The target was a putative monooxygenase, and the binder was a nanobody (VHH). The site consisted mostly of loops, with contributions from helices and strands, and it mixed prolines and other nonpolar residues with charged ones.

Target sequence: MTTQFPRIVHVDDAEPNRRRGGDLRAMLTPTAVGATSGFMGLAIVQPGERIGEHYHPYSEEFVYVVCGDLEVDLDGVPHALGPDQGLMIPVDMRHRFRNVGRTEARMVFHLGPLAPRPDLGHVDTEETPRALPPEHAEVTS

Starting nanobody: QLQLVESGGGLVQAGGSMRLSCAASRNLDGTSVGWHRQAPGKQRELVAKIFDDDTDYADSVKGRFTISRDNTKNTVYLQMNSLKVEDTAVYYCAALEYPFTNEYWGQGTQVTVSS

The predicted pose of the binder on its target:
Amino acid sequence: MTTQFPRIVHVDDAEPNRRRGGDLRAMLTPTAVGATSGFMGLAIVQPGERIGEHYHPYSEEFVYVVCGDLEVDLDGVPHALGPDQGLMIPVDMRHRFRNVGRTEARMVFHLGPLAPRPDLGHVDTEETPRALPPEHAEVTS
Amino acid sequence: QLQLVESGGGLVQAGGSMRLSCAASRNLDGTSVGWHRQAPGKQRELVAKIFDDDTDYADSVKGRFTISRDNTKNTVYLQMNSLKVEDTAVYYCAALEYPFTNEYWGQGTQVTVSS
Repeated sequence: MTTQFPRIVHVDDAEPNRRRGGDLRAMLTPTAVGATSGFMGLAIVQPGERIGEHYHPYSEEFVYVVCGDLEVDLDGVPHALGPDQGLMIPVDMRHRFRNVGRTEARMVFHLGPLAPRPDLGHVDTEETPRALPPEHAEVTS
Repeated sequence: QLQLVESGGGLVQAGGSMRLSCAASRNLDGTSVGWHRQAPGKQRELVAKIFDDDTDYADSVKGRFTISRDNTKNTVYLQMNSLKVEDTAVYYCAALEYPFTNEYWGQGTQVTVSS
């Protein structure tokens, strides 16, 4: 008889994703750990960086700030968000995170429930900052 | 990191058929996979996508193209029938998985439909 234990994931095991800005590390996902109700990870945002504005048509987003000084723009209205603070962002609310401090910010994020498909999970409401593929890929003539 | 490699492109006469393959470097469970195409001078457009058993198609290819996948081979296919000269393009495989920011692209395969 074999007992299986859940996989423990270190942030360094997650691939950096910079498509919307910052360094997003999805750690606890359907593909990584078989999650069915949502996903969780860590956002790492350097001074002056932002995570571009978007909303989630199916998911609530829960965040907890580990360190650093952020502002979150909620439907365009800025709110301070700092260490040991948490926030739940409702379905369909536009949000942008900006590091307004002088040090690295780290924020845990969790979204649930999952969108019916991954491509339905996010709706961007501004140009994605410095996303390289495919917007920066050379177009074959 | 998820890598995608397209194959199966080439030259085909109008009215013909061709099957494209998109081989992934790991399991595609929980991943939405799509085929996009870009003709010269045009914007890249979605052709078809699949997640689990859910499929969607661009209007211009409905009834002619079928997307499918084989999870045992980590491969997604695009079966293209009744090909038209207008289907000439570079075809790209793309994958999106949870969370909200991941997106992966292959390097593309040329499909040329001659009259």

Numbering runs sequentially along each chain, not by an antibody scheme. All structures and changes in binding described here were predicted; none was measured.

At the start, all three nanobody CDRs met the target's L114 to D119 stretch, and CDR3 also reached target N17, R19, L24 and F39. Each round tested a mutation on the template, meaning the best design so far.

## Round 1: L96->Y

L96->Y, in CDR3, left the ranking about the same. Leucine lay against target P118 and D119, and tyrosine did likewise. Nanobody D54 gained a salt bridge to target R117, among other new contacts, while nanobody Y104 lost its hydrogen bond to target E15. The larger side chain brought no net benefit, so L96 stayed.

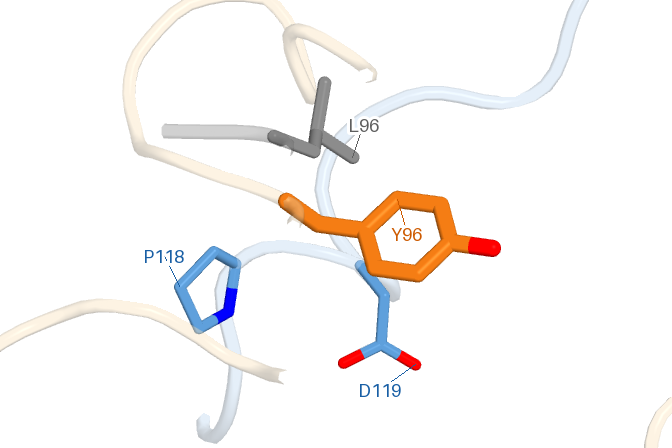
L96->Y beside target P118 and D119, with the old side chain gray, the new one orange and target residues blue. Throughout, dashed lines are the polar contacts of just the one model drawn; the text counts only contacts that most of the models share.

## Round 2: F51->D

The predicted effect of F51->D, in CDR2, was negative. The phenyl ring had covered target P116, R117 and P118, whereas the aspartate variant could not be placed reliably. An acid near an arginine may look attractive, but a small charged group was probably a poor partner for the two prolines. F51 was kept.

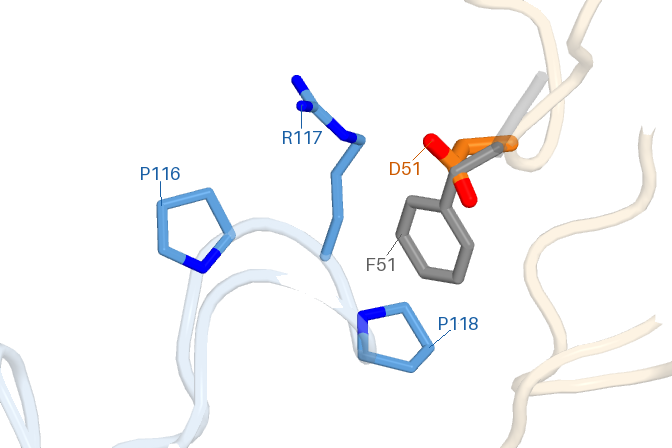
F51->D with target P116, R117 and P118.

## Round 3: Y98->Q

With Y98->Q in CDR3, predicted affinity fell. Tyrosine had nestled among target P30, L114, R117 and P118 and hydrogen-bonded to the backbone of A115. The variant gave no dependable structure. Glutamine can form hydrogen bonds too, but it presumably could not replace the ring's broad surface. The template retained Y98.

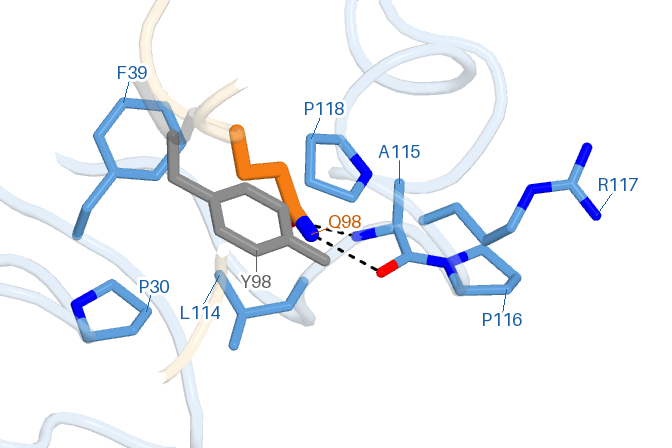
Y98->Q among target P30, F39 and L114 to P118.

## Round 4: T31->V

The nanobody's CDR1 mutation T31->V had a neutral predicted effect. Threonine and valine, which have similar shapes, both only grazed the target's own T31, suggesting that the hydroxyl mattered little. Nanobody F100 lost contact with target L24 and F109 at no evident cost. The mutation was not adopted.

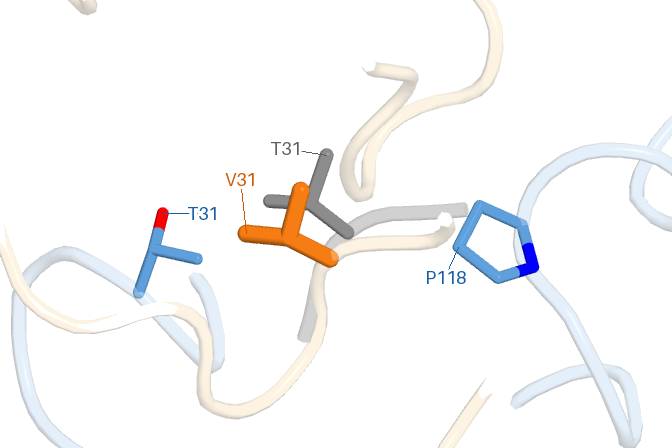
Nanobody T31->V near target T31 and P118.

## Round 5: F100->P

F100->P, in CDR3, ranked better and became the template. Phenylalanine had touched target L24, F39, F109, L111 and H122, with a backbone hydrogen bond to R20. Proline instead rested against target P118 and H122. This smaller footprint does not itself explain the gain. Removing the bulky ring may have let the loop settle differently, since nanobody Y98 now also hydrogen-bonded to the backbone of target P116 and R117.

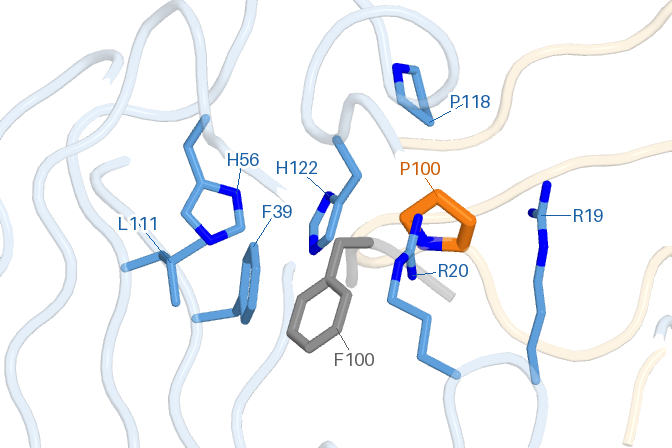
F100->P with target R20, F39, L111, P118 and H122.

## Round 6: Y98->I

Y98->I, in CDR3, ranked far worse. In the template, tyrosine contacted target P30, L114, A115, R117 and P118 and hydrogen-bonded to the backbone from A115 to R117. No trustworthy arrangement emerged with isoleucine, which is hydrophobic but has neither a flat ring nor a hydroxyl. Those losses probably accounted for the drop, and Y98 stayed.

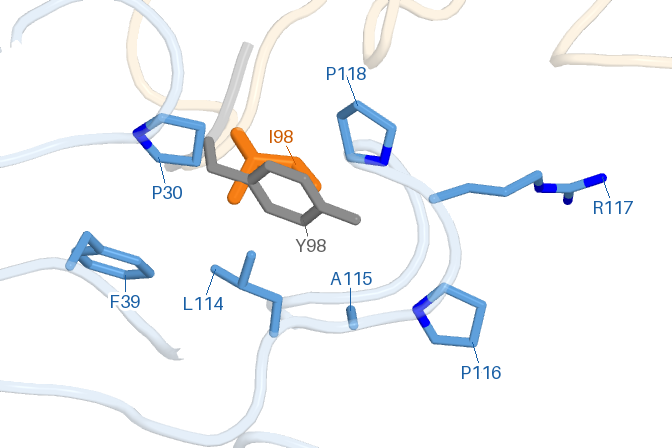
Y98->I beside target P30, F39 and L114 to P118.

## Round 7: P100->A

Predicted affinity held steady with P100->A in CDR3. Where proline had pressed against target P118 and H122, alanine only brushed them and D119. Nanobody N102 gained a hydrogen bond to target N17, and nanobody W105 left target P134. The tie suggested that the earlier gain owed more to removing phenylalanine than to proline's rigidity. P100 remained.

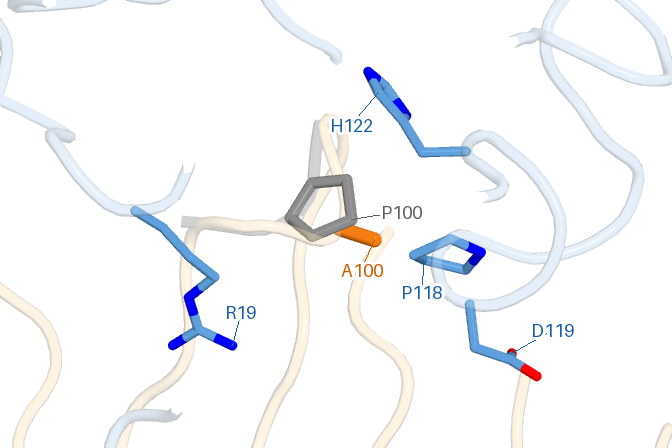
P100->A near target P118, D119 and H122.

## Round 8: S32->L

With S32->L in CDR1, predicted affinity rose. Serine had touched only target P118, while leucine extended across both P118 and D119. Its larger nonpolar side chain plausibly covered this helical patch more fully, outweighing the lost contact between nanobody W105 and target P134. L32 joined P100 in the template.

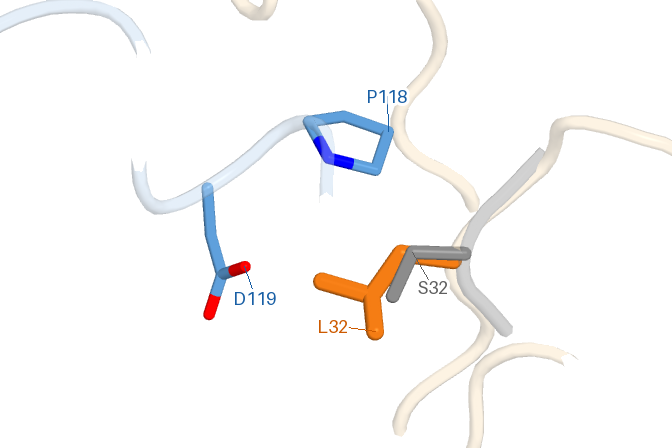
S32->L against target P118 and D119.

## Round 9: D54->S

D54->S, in CDR2, ranked level with the template. Aspartate had formed a salt bridge with target R117, which serine scarcely reached. The bridge seemed dispensable, perhaps because nanobody D56 paired with the same arginine. The template kept D54.

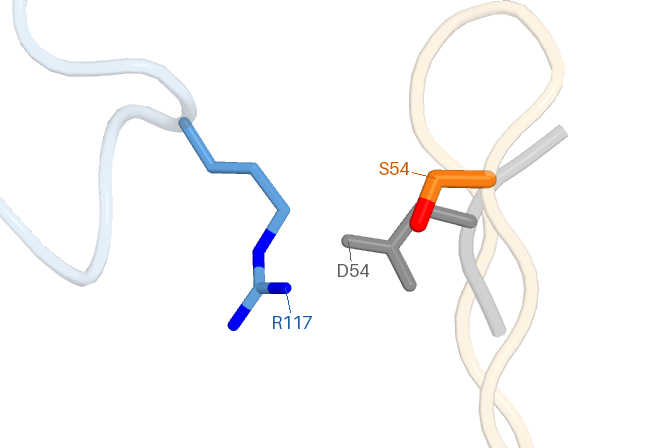
D54->S next to target R117.

## Round 10: F51->L

The CDR2 mutation F51->L ranked worse. Phenylalanine had spanned target R117 and P118, but leucine met only R117. The nanobody shifted, breaking the salt bridges from its K49 to target D119 and from its D54 and D56 to target R117. The ring therefore seemed to help align the surrounding charged pairs, and it was retained.

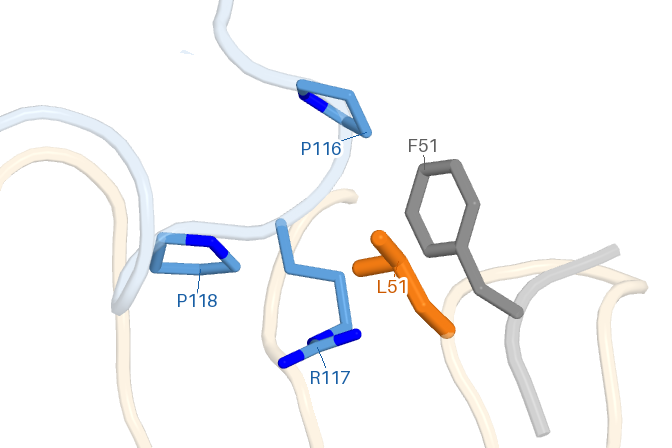
F51->L beside target P116, R117 and P118.

## Round 11: Y98->M

For Y98->M in CDR3, the predicted effect was strongly negative. Tyrosine had fitted between target P30 and the L114 to P118 stretch; with methionine, the placement of the nanobody was uncertain. A flexible, largely nonpolar chain apparently could not stand in for a rigid ring with a hydrogen-bonding tip. The mutation was dropped.

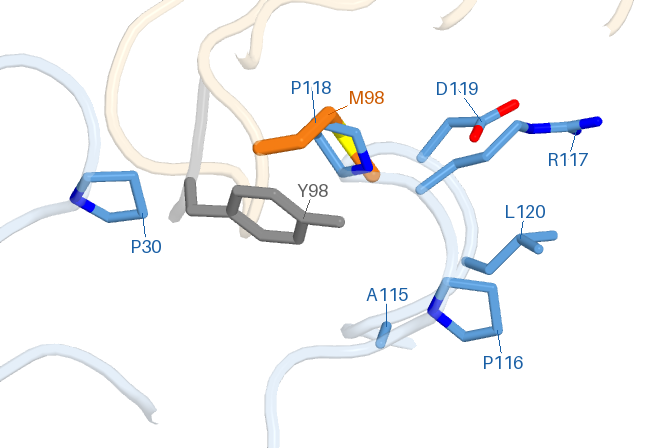
Y98->M laid onto the earlier design's pose, with target P30 and A115 to L120.

## Round 12: T101->V

T101->V, in CDR3, made no appreciable difference to predicted affinity. Threonine had only skimmed target N17 and R19, and valine sat more closely against N17. A methyl group in place of a hydroxyl probably had little to gain among such polar neighbours. T101 stayed.

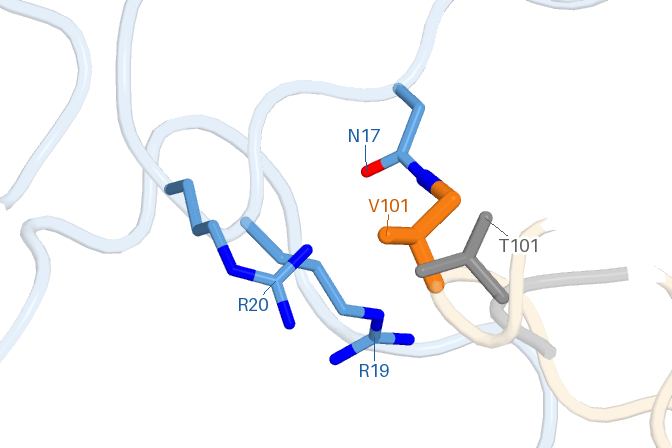
T101->V with target N17, R19 and R20.

## Round 13: Y98->E

Predicted affinity fell when CDR3 carried Y98->E. Of tyrosine's contacts, glutamate kept only target P118, and the hydrogen bonds to the target backbone disappeared. The binder moved: its P100 traded target H122 for A26, and its N102 gained a hydrogen bond to target N17. The acid formed no salt bridge with nearby target R117 and likely suited the nonpolar surroundings poorly. Y98 was kept.

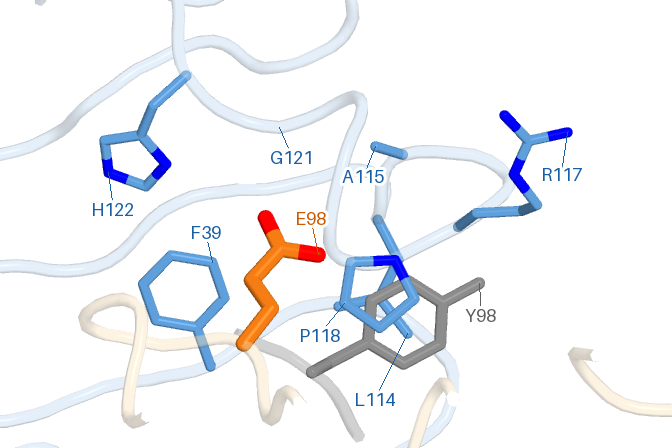
Y98->E among target L114, A115, R117, P118 and H122.

## Round 14: F51->I

F51->I, in CDR2, had a negative predicted effect. Isoleucine still touched target R117 and P118, but the binding geometry changed. Nanobody D54 and D56 lost their salt bridges to R117, and nanobody P100 left target H122. As with leucine, hydrophobicity without the flat ring seemed insufficient to hold the arrangement. F51 remained.

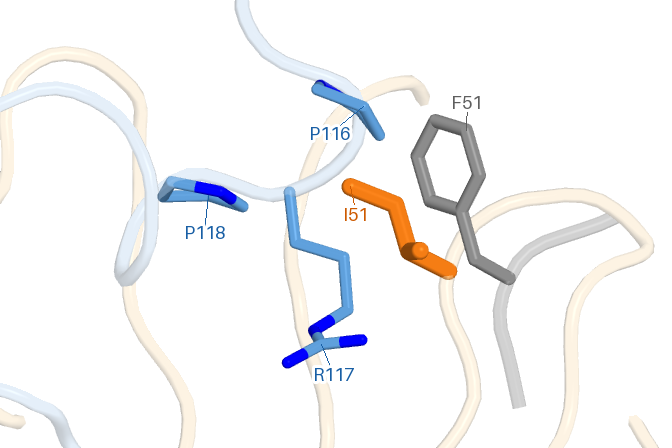
F51->I near target P116, R117 and P118.

## Round 15: Y98->L

With Y98->L in CDR3, predicted affinity fell sharply. No reliable complex was obtained, so leucine's contacts could not be read. Like isoleucine and methionine, it lacked the ring that had lain by target P30 and P118 and any side-chain group able to hydrogen-bond to the target backbone, which may explain their similar results. The template was unchanged.

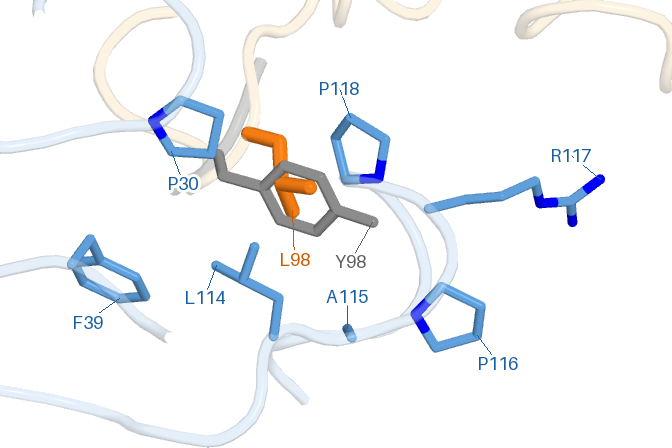
Y98->L with target P30, F39 and L114 to P118.

## Round 16: P99->G

The predicted effect of P99->G, in CDR3, was positive. Proline had leaned on the target strand residues A26 and F39, whereas glycine made only glancing contact with them and H122. The binder repositioned, however: its P100 moved from target H122 to N17 and L24, and its T101 gained a hydrogen bond to target R20. Glycine's backbone freedom probably let these neighbours fit better. G99 was carried forward.

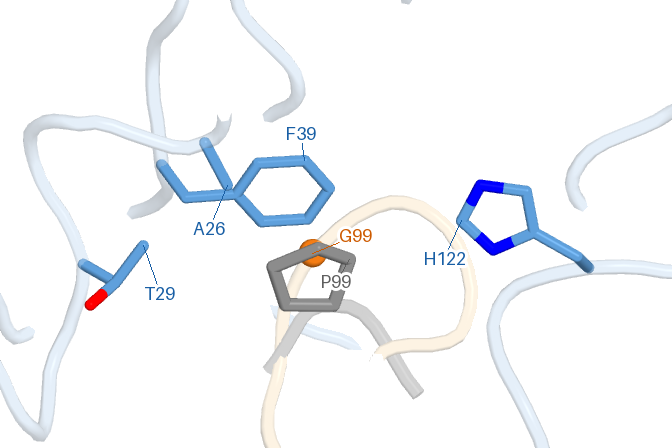
P99->G beside target A26, T29, F39 and H122.

## Round 17: E97->Y

E97->Y, in CDR3, ranked worse. Glutamate had both touched and hydrogen-bonded to target T31, and tyrosine preserved only the packing. Nanobody N27 and D29 gained contacts with that threonine, while nanobody L32 lost target R117. The new contacts apparently did not make up for the losses, so E97 stayed.

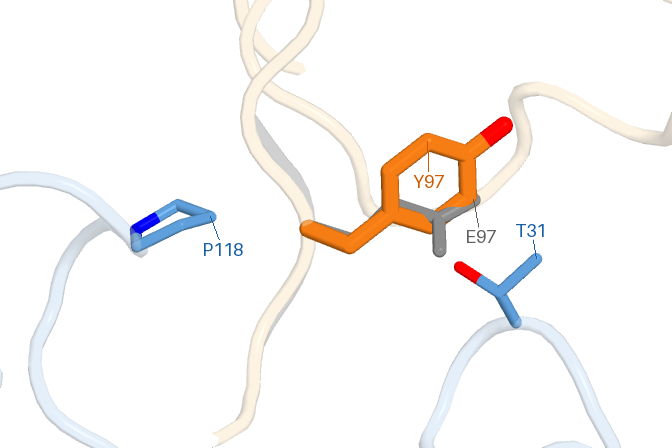
E97->Y near target T31 and P118.

## What the target wants from a binder

The best design was the template from round 16, carrying S32->L + P99->G + F100->P. It ranked far better than the start, and its interface was predicted with confidence.

Final nanobody: QLQLVESGGGLVQAGGSMRLSCAASRNLDGTLVGWHRQAPGKQRELVAKIFDDDTDYADSVKGRFTISRDNTKNTVYLQMNSLKVEDTAVYYCAALEYGPTNEYWGQGTQVTVSS

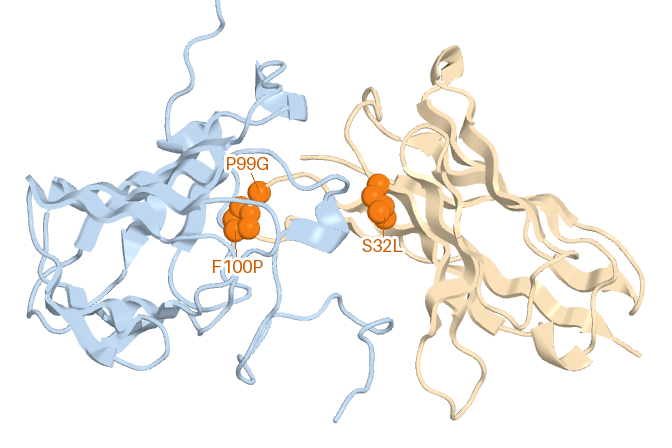
The whole final complex, with the target pale blue, the nanobody pale orange and the side chains that differ from the start as orange spheres.

The predictions favored a binder centred on the target's L114 to D119 stretch. Nanobody position 98 called for tyrosine, which combined ring packing with hydrogen bonds to the target backbone, and position 51 called for phenylalanine against target R117 and P118. Leucines at nanobody positions 32 and 96 covered target P118 and D119, although tyrosine was tolerated at 96. Around this core, salt bridges joined nanobody K49 to target D119, nanobody D56 to target R117, and nanobody E103 to target R19 and R130.

Within CDR3, the predictions preferred hydrogen-bonding glutamate to tyrosine at 97, a flexible glycine at 99 and a compact residue at 100. The mutations tried at nanobody positions 31, 54 and 101 made little difference. The changes to avoid, by predicted affinity, were aliphatic or acidic replacements for F51, a return to bulky phenylalanine at 100, and every tested replacement for Y98, especially the nonpolar chains without a ring.